User: How can a nanobody grip a site that mixes greasy strand residues with exposed charges of both signs? The target is an archaeal RNA 2',3'-cyclic phosphodiesterase.

Target: MDVRTFVSIPIPNTSGLDPFMRDLKGIRGIKPSPTAQMHITLKFIGDIPEEKVDVVEECVLKSVSGISKGRISVKGTGAFPNQKAPRIIWAGVETSLPLEKMSADIGSRLEAEGIPFDTKPFKPHITVARVEGRPDISRILHNYSATEFASFICPAVLIMKSELSPKGATHTIMRMCELR

Starting nanobody: QVQLQESGGGLVQAGGSLRLSCTTSGFTSRILLVSWFRQAPGEEREFVGAITLGLGSTDYADSVKGRFTISRDNAKNTFYLQMNSLKTEDTAVYYCAAARIVPPNYRRSEVYDYWGQGTQVTVSS

Predicted starting complex, target first:
């Protein structure tokens, strides 16, 4: 049985995003993400055999070995690919944790084990909405550009299963790789 | 081998408090979720609350929110259910349970791989 797998850091309390999400919901073409599922993706892997999840866990444990728990601030806003023609609206990430190194190390270890993964450049962010059409979101992004939505200590990196349906994705925590 | 054993049940008057304990053994890093359920006679098991291990996040059924609190003592391998402002409708057998994953339907008893034997709580008026 294949499982659609990704590696993430969860956002424990998303209530600080509520005003931003409410303002976004008022704009036609904005498809908000479920707040209970918000996360920072460190590595997207995709469909792998379920028995390979233990190998992914080993790769992640080794990649975060010796990294201490650290604070993450969810702050600021942006859009991919850009604010003029947005497809993804996101909240920003500020942290002294070496997220880029963690993501790269996970990728290198997965490659050494022959597990394919998404090789898009790593840009730490939290997807808050997807965009259809070409709504004008510049004012809302500006209004929240300096807002700190959340701040928390990151205790662990999670290995997640995603299950897709016409009604969206649901997420299961399969493994938890604790930081020091 | 994973084992759970509840204790601390008993008879208490309405408005009172009681603390249940769930003593665990054989837990590995693969146990991610511990929950409390309760079952009154003739009813199905009802979700009470959950704690996600490592993250420490908790969730509670609406009927107990604000009155019940789950906590953990790692040194003793013990989980607690502190029950305050008890009502007669809280009368039930209370179970602790553990799971290897945290799925979106974790309030359903079918998610859990390991169960304790239960402890009776009786709330008198």
């Amino acid at each position: 049985m294949d499982v659609r797998t990704f590696v993430s850091i969860p956002i424990p309390n998303t209530s600080g995003l509520d005003p931003f999400m409410r303002d976004l919901k008022g704009i036609r073409g904005i498809k908000p993400s479920p707040t209970a599922q918000m996360h920072i993706t460190l590595k997207f892997i995709g469909d792998i055999p379920e028995e390979k999840v233990d190998v992914v866990e080993e790769c992640v444990l080794k990649s975060v070995s010796g990294i201490s728990k650290g604070r993450i601030s969810v702050k600021g806003t942006g859009a991919f690919p850009n604010q003029k023609a947005p497809r993804i609206i996101w909240a920003g990430v500020e942290t002294s944790l070496p997220l880029e190194k963690m993501s790269a190390d996970i990728g290198s270890r997965l490659e050494a084990e022959g597990i394919p993964f998404d090789t898009k450049p790593f840009k730490p962010h939290i997807t808050v909405a997807r965009v259809e059409g070409r709504p004008d979101i510049s004012r809302i992004l500006h209004n929240y550009s300096a807002t700190e939505f959340a701040s928390f200590i990151c205790p662990a990196v999670l290995i997640m299963k995603s299950e897709l349906s016409p009604k969206g994705a649901t997420h299961t925590i399969m493994r938890m790789c604790e930081l020091r | 081998q994973v084992q759970l054993q509840e204790s601390g049940g008993g008879l208490v008057q309405a408005g009172g408090s009681l603390r249940l304990s769930c003593t665990t053994s054989g837990f590995t890093s693969r146990i991610l979720l511990v929950s409390w359920f309760r079952q009154a006679p003739g009813e199905e098991r009802e979700f009470v609350g959950a704690i996600t291990l490592g993250l420490g996040s908790t969730d509670y059924a609406d009927s107990v929110k604000g009155r019940f609190t789950i906590s953990r003592d790692n040194a003793k391998n013990t989980f607690y259910l502190q029950m305050n402002s008890l009502k007669t409708e809280d009368t039930a057998v209370y179970y602790c349970a553990a799971a290897r994953i945290v799925p979106p339907n974790y309030r359903r008893s079918e998610v859990y791989d390991y169960w304790g034997q239960g402890t009776q709580v009786t709330v008198s008026s």

Expert: It has to cover nonpolar surface while leaving the charges paired or in water. Every verdict on binding here comes from a prediction, and the structures too are computed rather than measured. Numbering runs sequentially along each chain, with no antibody scheme.

In the binder's CDR1, R30 forms salt bridges with the target's helical D54 and E57 but lies near its positive R175, while L32 rests on target R175 and M176. In CDR2, L55 meets target P10, L158 and M176. In CDR3, I101 covers target T172 and M174, and V102 lies against target I173, hydrogen bonded backbone to backbone. This design is the first reference, meaning the best so far.

User: Suppose the first trial introduces R30→Y + R100→S into the binder. What happens to binding?

Expert: Predicted binding decreases sharply. The replacements remove the charge that pairs with target D54 and E57, along with a CDR3 arginine that grazes target M174. The variant cannot be placed reliably, so its contacts are unknown, and neither replacement can be blamed alone.

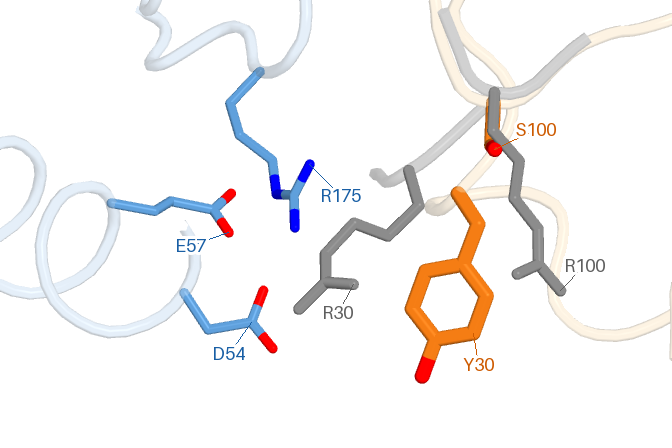
R30→Y + R100→S is laid onto the reference pose near target D54, E57 and R175, with old side chains gray, new ones orange and target residues blue. Only one of the repeated predictions is pictured each time, with dashes for its possible hydrogen bonds; the text follows the consensus of the predictions, so the two can differ.

User: Does S29→R tend to improve or spoil binding?

Expert: It tends to improve it in the prediction, and becomes the reference. Serine at this CDR1 position has no stable partner. Arginine reaches target E57 to form a salt bridge and leans on target L61, so both its charge and its length probably help.

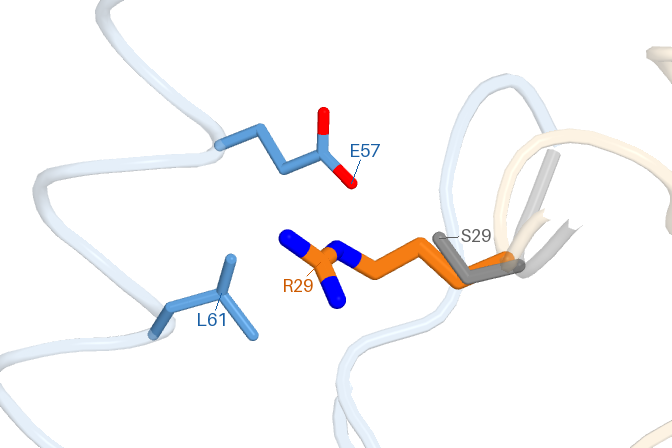
S29→R is shown with target E57 and L61.

User: Give me a call on I101→L: keep, cut, or indifferent?

Expert: Cut; modelled binding worsens greatly. Both isomers sit against target T172 and M174, although binder R30 stops resting on target R175. Moving the side chain's branch outward may disturb the fit, but the contacts hardly explain so large a loss.

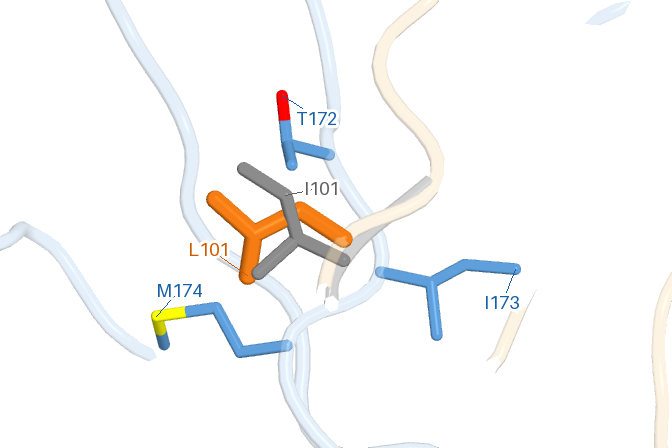
I101→L is shown with target T172, I173 and M174.

User: Would T52→I + G54→V bind any differently from the reference?

Expert: Yes, more strongly by prediction, so both CDR2 replacements carry forward. Binder position 52 only brushes target M176 either way. At binder position 54, glycine skims target P155, M176 and E178, whereas valine settles against the latter two. That added packing plausibly helps, though the trial does not isolate it. The gain comes despite binder R29 losing its salt bridge, and binder R30 and L32 easing off target R175 and I173 respectively.

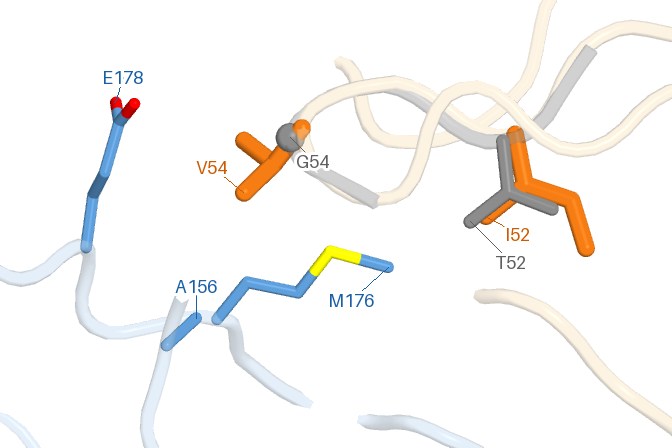
T52→I + G54→V appears with target A156, M176 and E178.

User: Does the I101→Q variant bind more tightly than this reference?

Expert: No, computed binding is essentially unchanged, and isoleucine stays. Glutamine covers the same target residues, T172 and M174. Its flexible methylenes may supply enough nonpolar surface, suggesting that fit matters more here than a wholly greasy side chain.

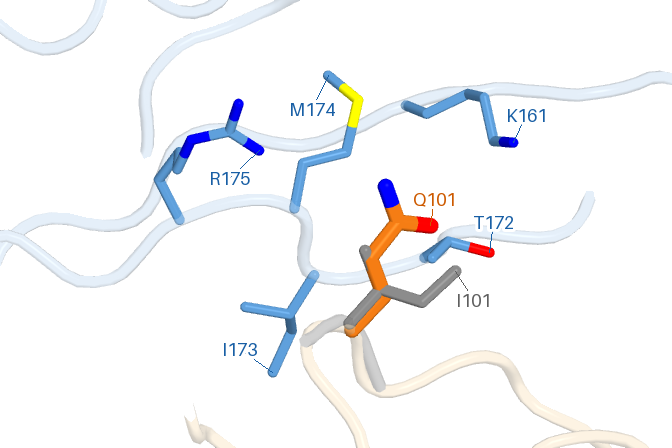
I101→Q appears with target K161, T172, I173, M174 and R175.

User: What happens to binding if L55→I goes in?

Expert: Predicted binding stays put, so leucine remains. Leucine touches target P10 and M176, while isoleucine touches L158 and M176. Exchanging one nonpolar neighbour for another seems an even trade.

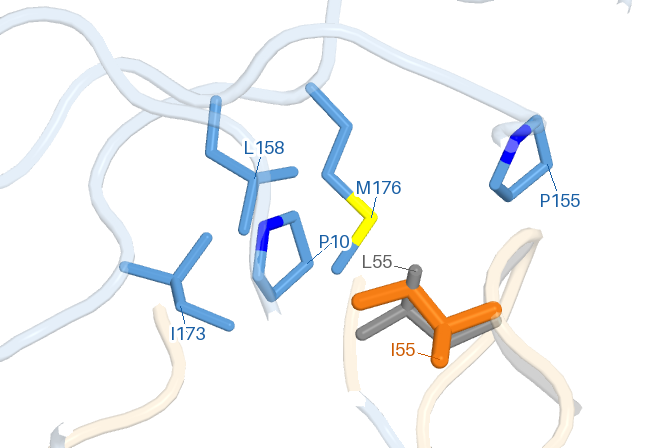
L55→I is drawn among target P10, P155, L158, I173 and M176.

User: Is L32→G likely to improve binding or spoil it?

Expert: It is predicted to spoil it badly. Leucine lies across target R175 and M176, while glycine scarcely reaches M176, and binder L55 loses that methionine too. Binder P104 gains contact with target T170, apparently too little to make up for the uncovered patch.

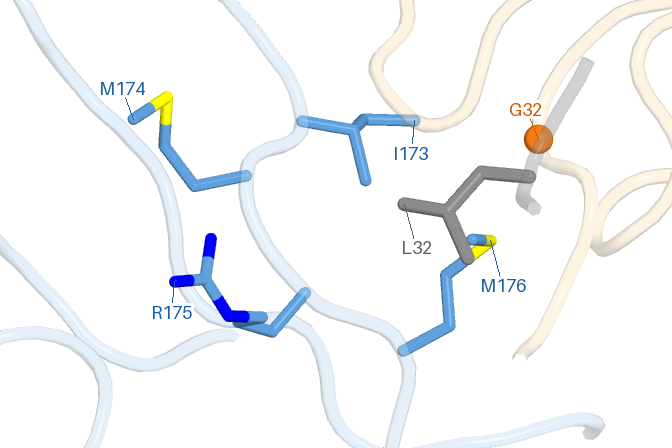
L32→G is drawn with target I173, M174, R175 and M176.

User: Keep, cut, or indifferent on V102→T?

Expert: Cut; expected binding worsens greatly. Threonine has nearly valine's shape and retains both the backbone hydrogen bond and the packing with target I173. However, it swaps a methyl for a hydroxyl, which may be costly to bury. Other contacts shuffle: binder R30 and L32 gain packing, binder V54 trades target E178 for L158, and binder L55 leaves target M176.

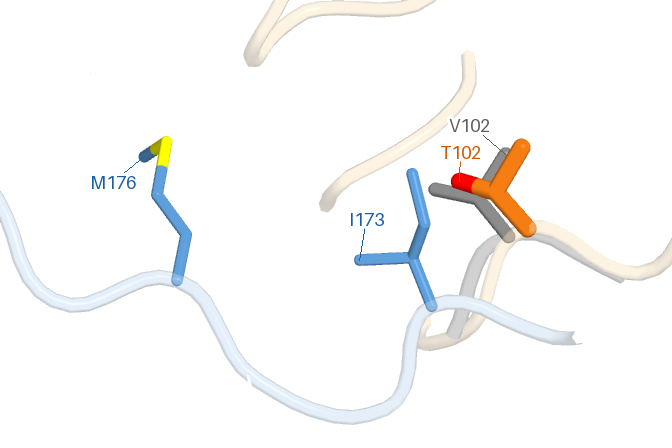
V102→T is shown beside target I173 and M176.

User: Would L53→T leave binding any different?

Expert: No, essentially no different in the prediction, and the reference stands. This CDR2 leucine only grazes target M176, and threonine has no lasting contact, so there seems little to lose. Binder I52 settles onto that methionine and binder R30 moves clear of target R175, without net benefit.

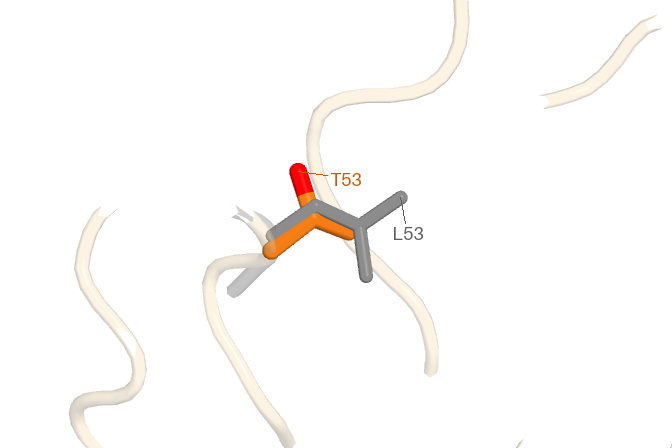
L53→T is shown with no target residue close enough to draw.

User: Does the P104→L variant hold the target more tightly?

Expert: No; predicted binding is far weaker. The CDR3 proline lightly touches target T170, H171 and T172. Leucine presses on T170, but binder I101 loses target M174. Proline's ring restricts the backbone, so it may hold the loop in a shape that serves its neighbours.

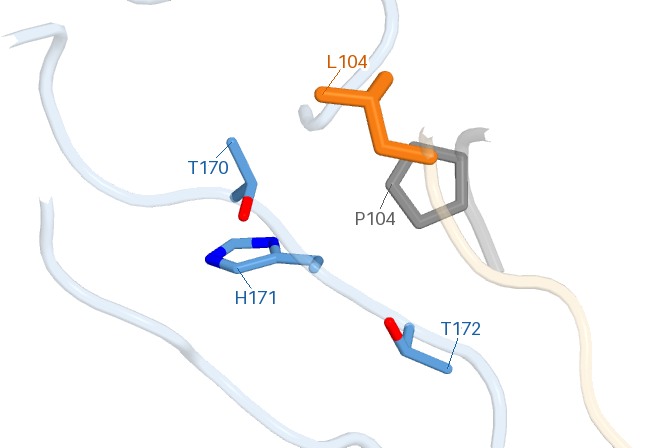
P104→L appears beside target T170, H171 and T172.

User: If I introduce R30→Q + I52→F, what happens to binding?

Expert: Computed binding decreases steeply, and no dependable pose emerges. Neutral glutamine cannot reproduce arginine's salt bridges to target D54 and E57, and phenylalanine adds bulk where isoleucine just brushes target M176. Either or both could be responsible.

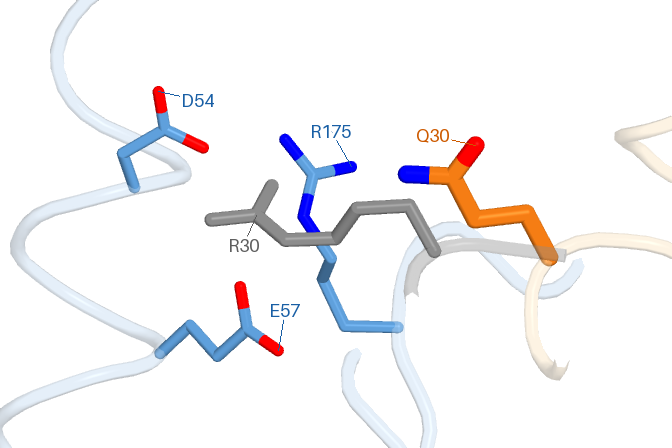
The R30→Q replacement is drawn with target D54, E57 and R175.

User: Does V102→L tend to help or harm binding?

Expert: It harms predicted binding severely. Leucine keeps valine's hydrogen bond and packing with target I173, and CDR1 even regains contacts, including the bridge from R29 to target E57. Yet binder I101 loses target M174. Perhaps the larger side chain displaces its neighbour; together with the threonine result, this suggests that both size and polarity matter.

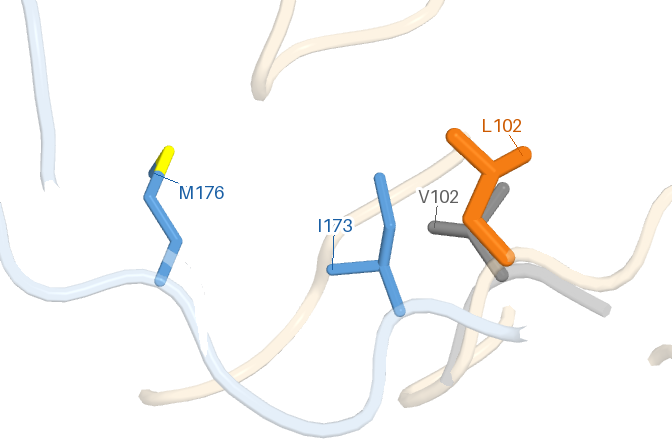
V102→L is drawn beside target I173 and M176.

User: What is the call on R30→Y alone: keep, cut, or indifferent?

Expert: Cut; modelled binding worsens. The salt bridges to target D54 and E57 vanish, and tyrosine finds no steady partner. Binder V54 and L55 also lose packing, though P104 gains some. Pairing with the acids seems worth arginine's closeness to target R175. The drop is milder than with R30→Y + R100→S, but the reference differs, so the gap cannot be assigned to serine.

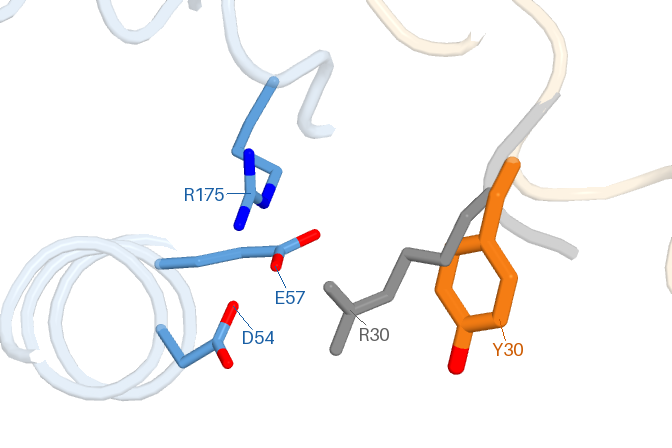
R30→Y appears with target D54, E57 and R175.

User: Would P103→T + P104→S bind any differently from the reference?

Expert: Yes, more weakly, by prediction. Binder position 103 skims target T172 before and after, while serine at 104 keeps faint contact with target T170 and H171 but not T172. Binder L32 gains target I173, yet binder I101 again loses M174. A loosened CDR3 could explain this, though the two replacements are not separated.

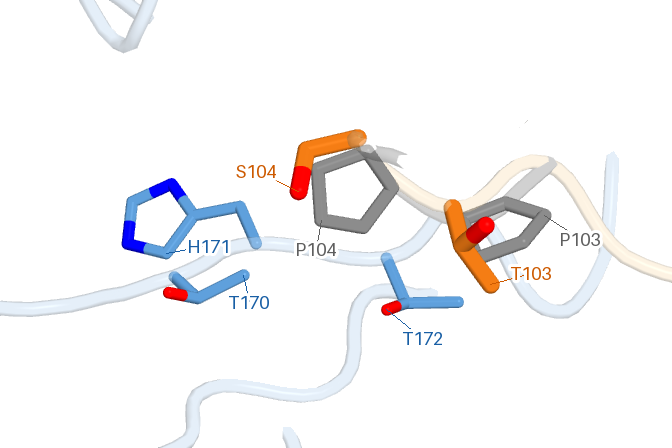
P103→T + P104→S is shown with target T170, H171 and T172.

User: Does the R100→K variant bind more tightly than the reference?

Expert: Yes, it is predicted to bind more tightly, and becomes the reference. Lysine keeps the positive charge and, like arginine, hardly touches target M174. The gains appear in CDR1: R29 bridges to target E57 again, R30 rests on target R175, and L32 on target I173. The effect looks indirect, and since V102→L restores the same contacts, they are no guarantee of improvement.

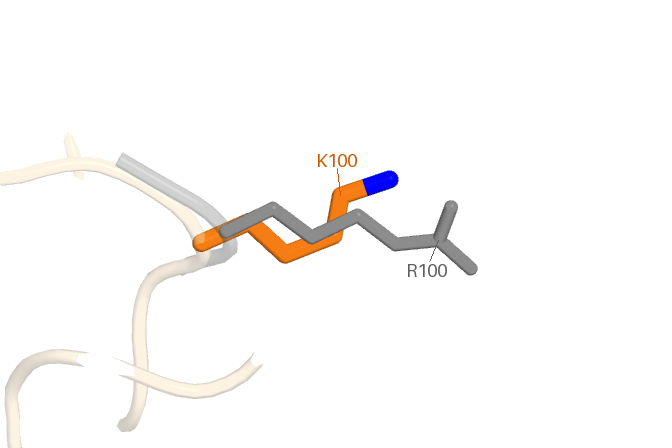
R100→K appears with no target residue near enough to draw.

User: What happens to binding on introducing R30→P?

Expert: Predicted binding decreases. In this reference, arginine pairs with target D54 and lies along target R175, whereas proline merely grazes target M176. Binder R29 ends up near the like charge of R175, and binder L32, V54 and L55 lose or exchange packing partners. Losing the charge probably hurts, and proline may also distort CDR1.

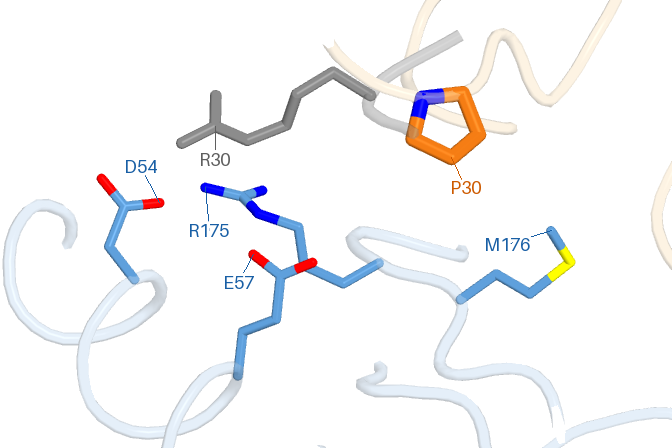
R30→P is shown with target D54, E57, R175 and M176.

User: Does V54→G + I101→G tend to improve or spoil binding?

Expert: It tends to spoil it in the prediction. Valine's packing on target M176 and E178 fades to a light touch, and glycine at binder position 101 only skims target I173 and M174, where isoleucine covers T172 and M174. Contacts from binder L32, P103 and P104 are disturbed too. Both replacements remove nonpolar surface and add flexibility, so either may contribute.

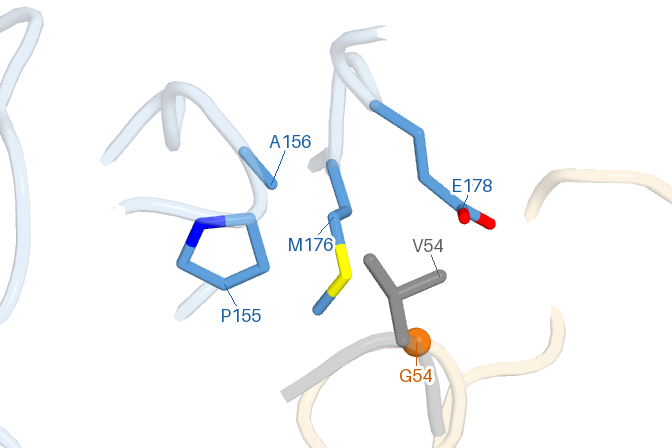
The V54→G replacement appears with target P155, A156, M176 and E178.

User: And L53→I: keep, cut, or indifferent?

Expert: Indifferent; computed binding is flat, and leucine stays. Its glancing contact with target M176 disappears with isoleucine, as it does with threonine, which suggests that this side chain contributes little to the interface.

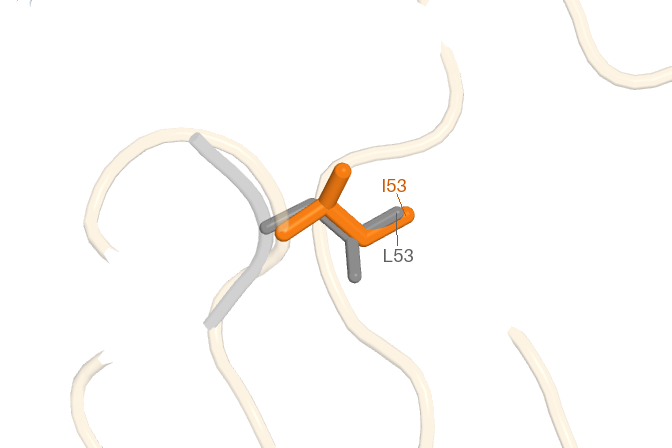
L53→I is drawn alone, with no target residue close enough to include.

User: Which design ranks best overall, and what does this target want from a binder?

Expert: The best carries S29→R + T52→I + G54→V + R100→K. Its predicted binding is far better than the starting design's, and its interface is modelled with confidence.

Best design: QVQLQESGGGLVQAGGSLRLSCTTSGFTRRILLVSWFRQAPGEEREFVGAIILVLGSTDYADSVKGRFTISRDNAKNTFYLQMNSLKTEDTAVYYCAAAKIVPPNYRRSEVYDYWGQGTQVTVSS

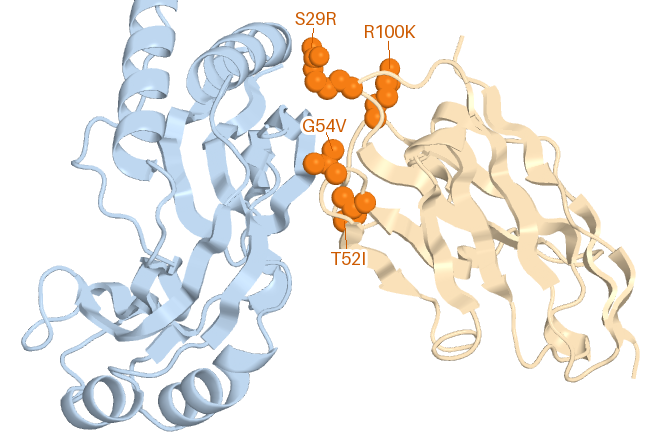
The whole final complex is shown with the target pale blue, the binder pale orange and side chains that differ from the start as orange spheres.

The predictions favor positive charge facing the target's acidic helix and closely fitted packing along its strands. In CDR1, that means arginines at 29 and 30 for target E57 and D54, and leucine at 32 over target I173, R175 and M176. In CDR2, they favor aliphatic side chains around target M176: valine at 54, introduced together with isoleucine at 52, and leucine or isoleucine at 55. Binder position 53 is tolerant.

In CDR3, they favor lysine over arginine at 100, isoleucine or glutamine at 101 against target T172 and M174, valine at 102 where the backbone pairs with target I173, and prolines at 103 and 104. They argue against removing the charge at binder position 30, stripping packing side chains down to glycine, or replacing the proline pair. Even conservative choices, namely leucine at 101 and leucine or threonine at 102, carry large predicted costs while their own contacts appear intact.